# A Nanobody Against a Bacterial Rhodanese Domain

The target was a bacterial rhodanese domain-containing protein, and the binder was a nanobody.

Target sequence: MSVSEQYAYYQHKLAWEMDAWDLFTARQAGENIVVVDGRNARAFQQEHIPGAINLPHRQLSAGTTRHLATDALYVCYCDGIGCNGSTHTALKLLALGFCVKELTGGLVWWKQEGYATNGDAGQSGQEMQCGCR

Starting nanobody, numbered sequentially along the chain: EVQLVESGGGVVQPGGSLRLSCVASRIKVSEYPMAWYRQTPGNQRDWLATILPSGDTYYADSVKGRFTVSRDNAKNTVYLQMNSLRPEDTALYYCRDLLHMYWGQGTLVTVSS

Backbone model:
């Protein structure tokens, strides 16, 4: 990988990802975002980002996504560090023509920042924190 | 801001071929995932094909084997080569930048006898 290729990689990483603050504020502003949980159904049932849909990445196909709106931004996540399921989800959705980004830090960091979660082990949110960007 | 301009639409007989072009400004088509869609009146836009920065291509089942997406980086242009056209391919065709979520204005393809 040349220095110019590495530079382009970091530019694209910044463009194709968002952090928890970005997601929270974009949804508060009413942006047309669909949050996608690429984890299995049991993990989703236990705890997930409010309003997320569960699309386990191994089950993604043209058939399972036929009803999805084409004008939404799909923000994919999984558990966090060491989980690349959201990257697989993002790649499959992108190949099917959807607009996608990944949520940096996944569910773990979402919770670390104090945002609410739903599900059997869901938690109430805390007062919104202003992060450094 | 990004602008996408589709062209190459027209009237063609069943079984014919047509090549659509999408010229981009303010982005390099080689750096972003680009896709083709089509739309008939009263319906949502249907995804047809995607080309990734890697050059990998993907197709909807309805067009696989008949349509080919490609790009020319020097001309900053994405193409859709459409072969074996059928009357049901009649539609307004759009290209799209999947990162910035921009649409072009569309180019009309009519397949009729």
């Amino acid at each position: 990988m040349s220095v110019s290729e590495q530079y382009a990689y970091y530019q694209h990483k910044l463009a194709w990802e968002m952090d928890a603050w970005d997601l929270f504020t974009a949804r508060q502003a009413g942006e047309n975002i669909v949050v996608v949980d690429g984890r299995n159904a049991r993990a989703f049932q236990q705890e997930h980002i409010p309003g997320a849909i569960n699309l386990p990445h191994r089950q993604l196909s043209a058939g399972t996504t036929r009803h999805l709106a084409t004008d939404a931004l799909y923000v994919c996540y999984c558990d966090g560090i060491g989980c690349n399921g959201s990257t697989h989800t993002a790649l499959k959705l992108l190949a099917l023509g959807f607009c996608v980004k990944e949520l940096t830090g996944g569910l773990v960091w979402w919770k670390q920042e104090g945002y609410a979660t739903n599900g059997d082990a869901g938690q109430s949110g805390q007062e919104m924190q202003c992060g450094c960007r | 801001e990004v602008q996408l301009v589709e062209s190459g639409g027209g009237v063609v007989q069943p079984g014919g071929s047509l090549r659509l072009s999408c010229v981009a400004s303010r982005i390099k088509v080689s750096e972003y995932p680009m896709a083709w869609y089509r739309q008939t009146p009263g319906n949502q836009r249907d995804w047809l094909a995607t080309i990734l920065p890697s050059g990998d291509t993907y197709y909807a089942d309805s067009v696989k084997g008949r349509f080919t997406v490609s790009r020319d980086n020097a001309k900053n242009t994405v193409y859709l080569q459409m072969n074996s056209l059928r009357p049901e391919d009649t539609a307004l065709y759009y290209c799209r930048d999947l990162l910035h979520m921009y649409w072009g204005q569309g180019t009309l393809v009519t397949v009729s006898s």

The site centred on the end of a target helix (Leu94, Ala95, Leu96) and the following loop (Gly97 to Cys99), flanked by Trp16 and a loop around Thr70. Such a surface offers both hydrophobic side chains and exposed backbone groups. All structures and outcomes came from computational prediction, and nothing was measured in a laboratory.

Each design was made from, and compared with, the best so far, called the parent. All mutations were in the nanobody.

## The helix end and the Trp16 flank

Y58T replaced a CDR2 tyrosine that rested against target Ala95. Predicted binding was essentially unchanged, and the parent was kept. Threonine preserved the contact and added a hydrogen bond to the Ala95 backbone, which may have offset the loss of the ring.

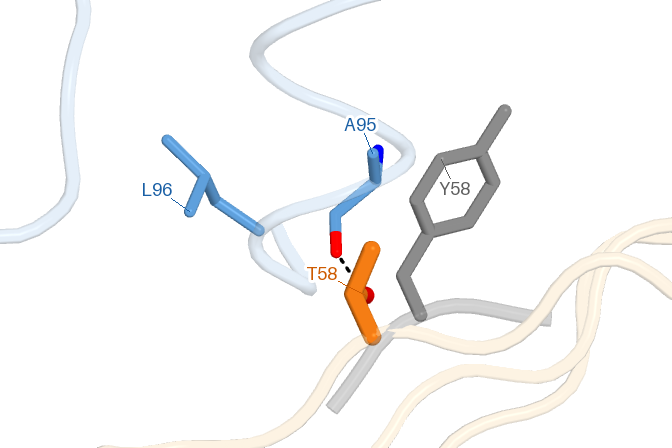
Y58T beside target Ala95 and Leu96, with the old side chain gray, the new one orange and target residues blue. Throughout, dashed lines are the polar contacts of just the one model drawn; the text counts only contacts that most of the models share.

Y32S removed a CDR1 ring that only grazed target Trp16. It was predicted to boost binding, and this design became the parent. Ser32 made no lasting contact with the target, so any benefit was probably indirect, perhaps less crowding at the rim.

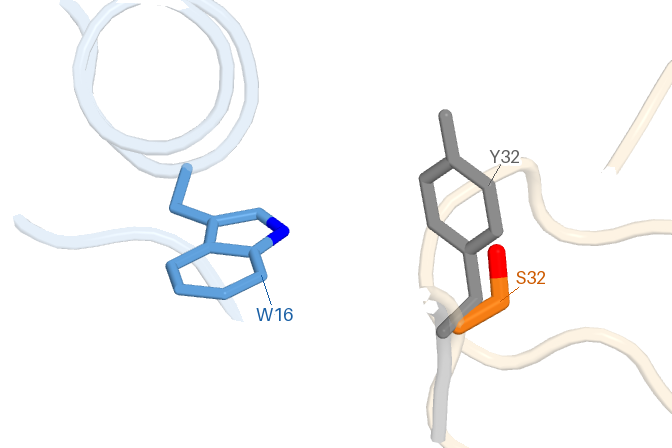
Y32S near target Trp16.

E31Q/P33R/T50A/R96N reached into all three CDRs. Glu31 had brushed target His12 and Trp16, Pro33 lay on Leu94, Thr50 packed against Ala95 and bonded to its backbone, and Arg96 bonded to the Thr70 backbone. Predicted binding was sharply reduced, and the model could not place the nanobody reliably. Losing the threonine hydroxyl, shortening the arginine or putting a charge beside target Leu94 could each have contributed.

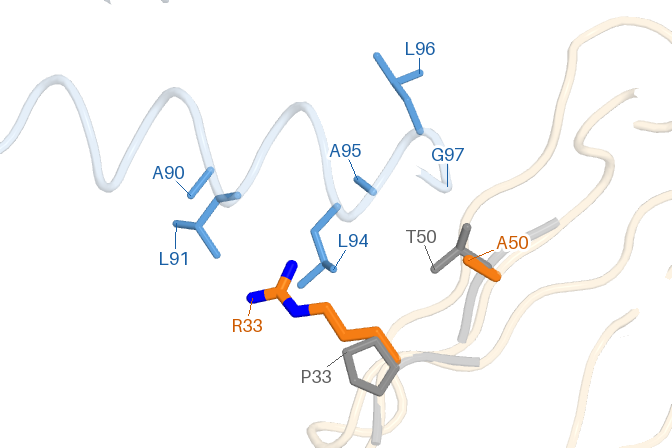
P33R and T50A overlaid on the parent's pose, near target Leu91, Leu94 and Ala95.

In K28T/P33V/L52M/L99D, Lys28 had no persistent target contact, Pro33 and Leu52 both leaned on target Leu94, and CDR3's Leu99 touched Ala15 and Trp16. The design was expected to be a stronger binder, and all four mutations were carried forward. Val33 kept the Leu94 contact, Met52 only skimmed the helix, and Thr28 remained free. Asp99 packed against Trp16 and hydrogen-bonded to it through its own backbone, while framework residues Gln44 and Arg45 gained hydrogen bonds to target Thr70. The nanobody may have seated better overall, though no single mutation could be credited.

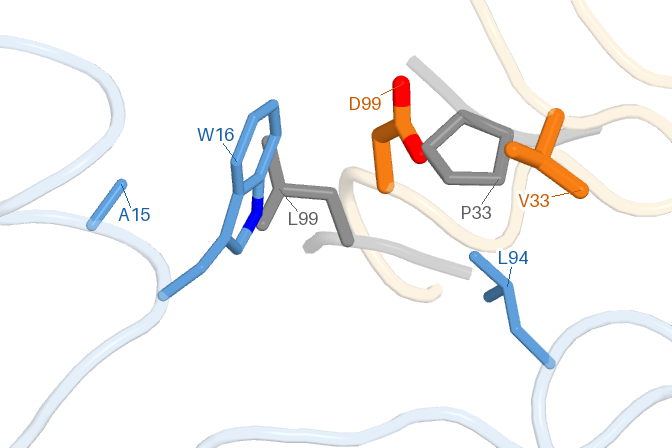
L99D and P33V with target Ala15, Trp16 and Leu94.

Y58R/D99Y exchanged the tyrosine on target Ala95 and the aspartate bonded to Trp16. The pair was predicted to diminish binding greatly. Both new side chains still touched those partners, but the backbone hydrogen bond to Trp16 was gone. That loss, or the new charge at binder position 58, may have been responsible.

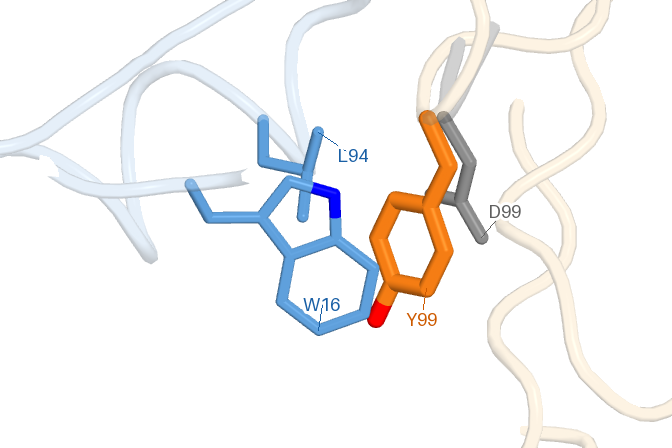
D99Y with target Trp16 and Leu94.

V33L lengthened, by one carbon, a side chain lying on target Leu94. Predicted binding was much weaker. Leu33 still reached Leu94, but the binder's Thr50 no longer packed against Ala95. The extra bulk probably wedged the surfaces apart, suggesting a tight size limit even for a hydrophobic residue.

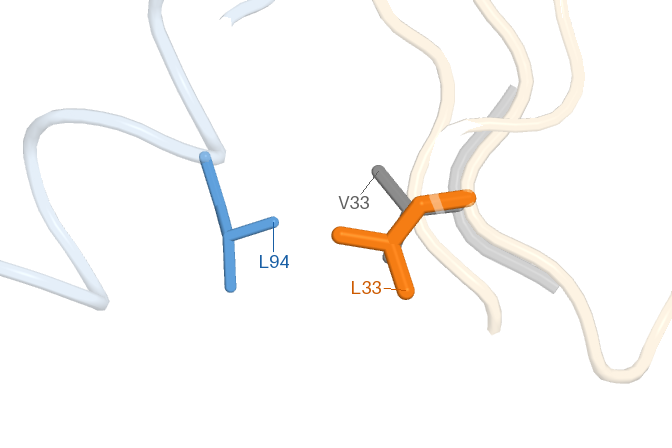
V33L against target Leu94.

T28S/E31M/S32N/D99L changed three CDR1 residues that had no regular target contact, along with the aspartate at target Trp16. The combination was expected to hurt binding. The CDR1 positions stayed unengaged, Leu99 packed on Trp16 and Leu94, and the binder's Arg96 gained contact with Cys99. The backbone bond to Trp16 again disappeared, and the added packing apparently did not compensate, although the CDR1 mutations may also have mattered.

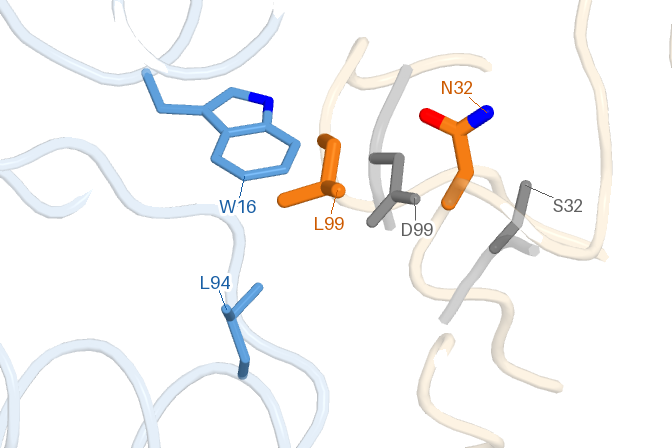
D99L and S32N with target Trp16 and Leu94.

## CDR3 at the Gly97 loop, and the periphery

M52L/Y58F/R96K/L98P altered Met52, which skimmed the target helix, Tyr58 on Ala95, and Arg96, bonded to Thr70. It also replaced CDR3's Leu98, which nestled against target Leu94, Gly97 and Cys99. This was expected to be a far weaker binder, and no dependable binding mode emerged. Proline restricts the backbone and lysine lacks arginine's reach, so the CDR3 mutations were plausible, though unproven, causes.

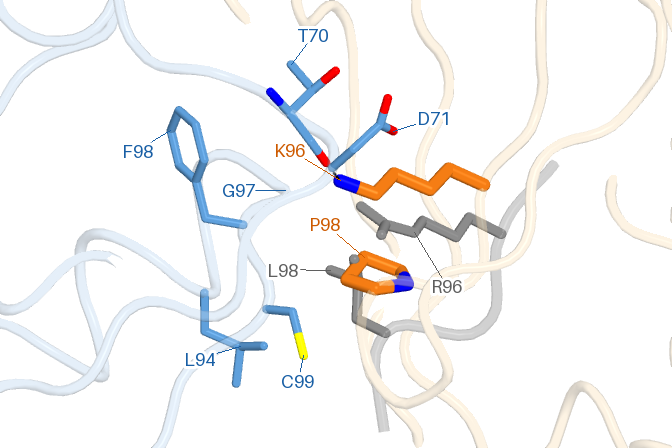
L98P and R96K with target Thr70, Leu94, Gly97 and Cys99.

L98K changed only the leucine that spanned target Leu94, Gly97 and Cys99. Predicted binding fell steeply, leaving the nanobody's position uncertain. Glycine has no side chain and lets a neighbouring leucine approach closely. Lysine would probably have had to bury its charge in that largely nonpolar spot.

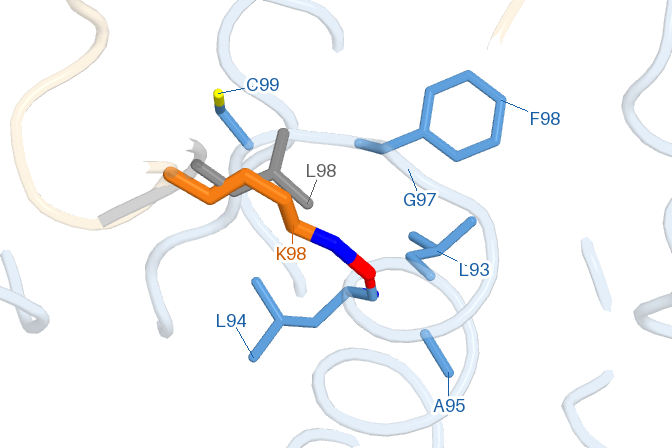
L98K among target Leu94, Gly97 and Cys99.

S54D/H100N involved a CDR2 serine and a CDR3 histidine, neither in sustained contact with the target. Predicted binding was improved, and the design became the parent. The new residues did not engage the target either, so contacts did not explain the gain.

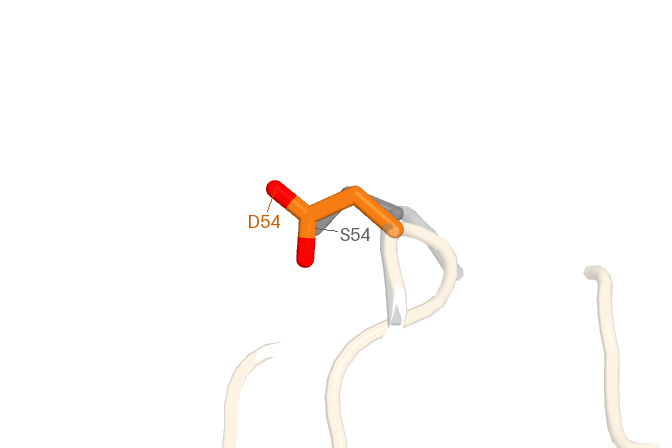
S54D, with no target residue close enough to be drawn.

Y58H/L98Q replaced the ring on target Ala95 and the leucine over Gly97. These mutations were expected to hurt binding severely, and the model settled on no clear arrangement. Glutamine is near leucine in size but polar, so it may have suited the nonpolar patch poorly. The histidine's share was unknown.

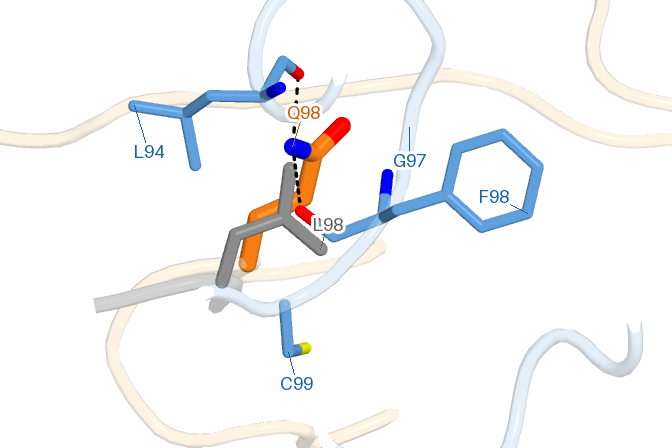
L98Q with target Leu94, Gly97 and Cys99.

R96S/L98I changed the arginine bonded to target Thr70 and the leucine over Gly97. Predicted binding was far weaker, with no well-defined complex. Serine was probably too short to reach Thr70, and isoleucine, though hydrophobic, branches nearer the backbone than leucine. Either could have spoiled the fit.

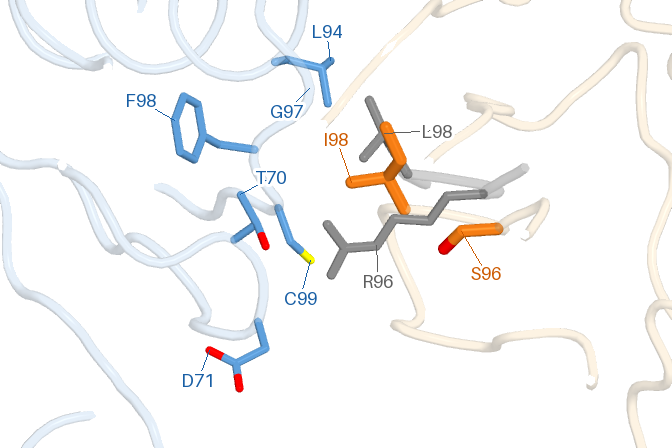
L98I and R96S with target Thr70, Leu94, Gly97 and Cys99.

## The residues around Leu94, Thr70 and Trp16

V33L/L98A enlarged one binder residue touching target Leu94 and shrank another. The exchange was predicted to diminish binding drastically, and the docking became unreliable. V33L had already been unfavorable alone, and alanine evidently did not relieve it, perhaps leaving a gap over target Gly97 instead.

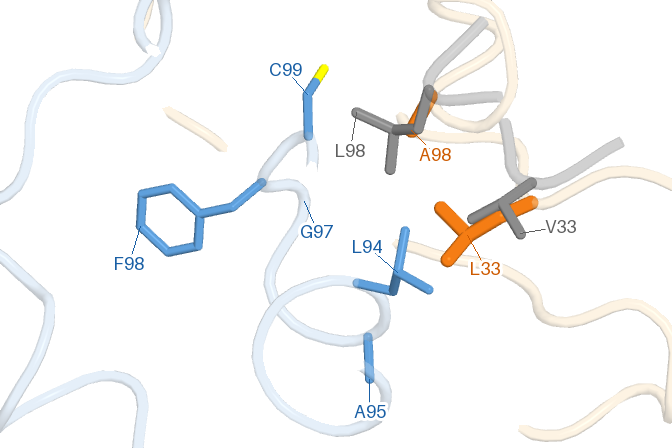
L98A and V33L around target Leu94, Gly97 and Cys99.

V33H/Y58F/R96E/L98H mutated the residues resting on target Leu94, Ala95, Thr70 and Gly97, respectively. Predicted binding was greatly reduced, and no convincing complex formed in the model. The histidines brought polar rings to aliphatic positions, while glutamate could not donate a hydrogen bond as arginine had and might have been repelled by target Asp71. These effects could not be separated.

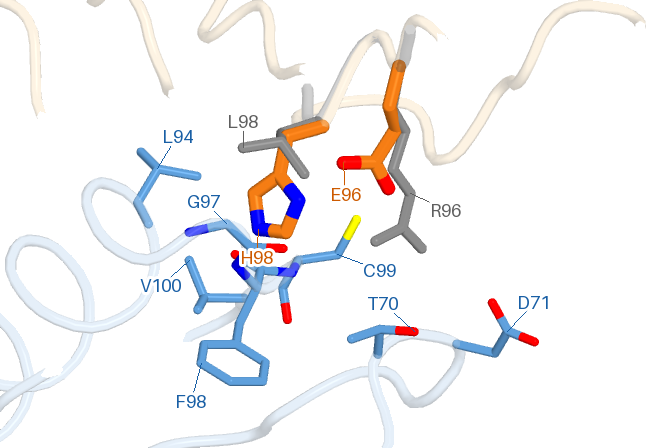
L98H and R96E overlaid on the parent's pose, near target Thr70, Asp71, Leu94 and Gly97.

T28S/S32N/D99Q/N100R changed three residues without lasting target contacts, plus the aspartate at target Trp16. The design was expected to be a weaker binder. Gln99 still packed on Trp16 but lacked the backbone bond, and the other three stayed unengaged. Because the bond came from the binder's main chain, aspartate may have acted by favoring a suitable loop shape.

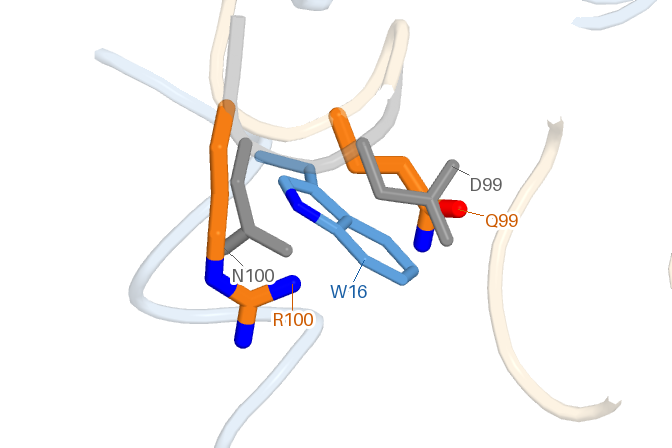
D99Q and N100R near target Trp16.

V33Y/R96L replaced the valine on target Leu94 and the arginine bonded to Thr70. The pair was expected to hurt binding badly, and the model found no trustworthy placement. Tyrosine probably overfilled a space where even leucine had fitted poorly, and the side chain of Leu96 in the binder could form no hydrogen bond.

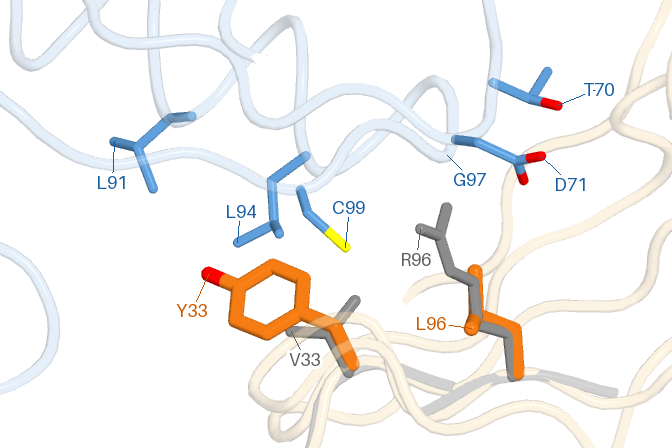
V33Y and R96L overlaid on the parent's pose, near target Thr70, Leu94 and Gly97.

## The interface as a whole

The best design was the one that introduced S54D/H100N, differing from the start by K28T/Y32S/P33V/L52M/S54D/L99D/H100N. Its predicted binding was much stronger than that of the starting nanobody, and its interface was modelled with confidence.

Final sequence: EVQLVESGGGVVQPGGSLRLSCVASRITVSESVMAWYRQTPGNQRDWLATIMPDGDTYYADSVKGRFTVSRDNAKNTVYLQMNSLRPEDTALYYCRDLDNMYWGQGTLVTVSS

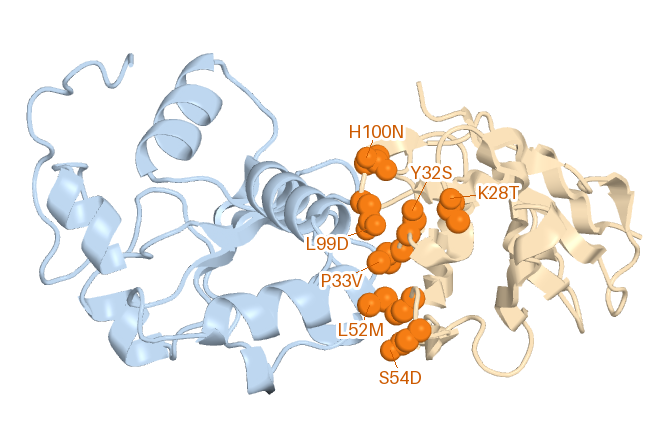
The final complex, with the target pale blue, the nanobody pale orange and the side chains that differ from the start as orange spheres.

The predictions favored a close hydrophobic fit around target Leu94 and Gly97, with leucine at binder position 98 and a compact residue such as valine at 33. Binder Trp47 covered target Leu96 and Gly97, and Met101 lay on Leu73 and Cys99, though neither was varied. Position 58 accepted tyrosine or threonine against target Ala95.

Around this core, the favored designs bonded to the target's backbone: Thr50 to Ala95, Tyr37 to Gly97, Gln44 to Leu68 and Thr70, and Arg96 to Thr70. The backbone of binder Arg45 also bonded to Thr70. Arginine at 96 and aspartate at 99, the latter beside target Trp16, appeared worth keeping, although neither was mutated alone. Serine was preferred to tyrosine at binder position 32.

The predictions argued most directly against extra bulk at position 33 and a positive charge at 98, and more tentatively against giving up hydrogen bonds to target Thr70 or Trp16 for added packing.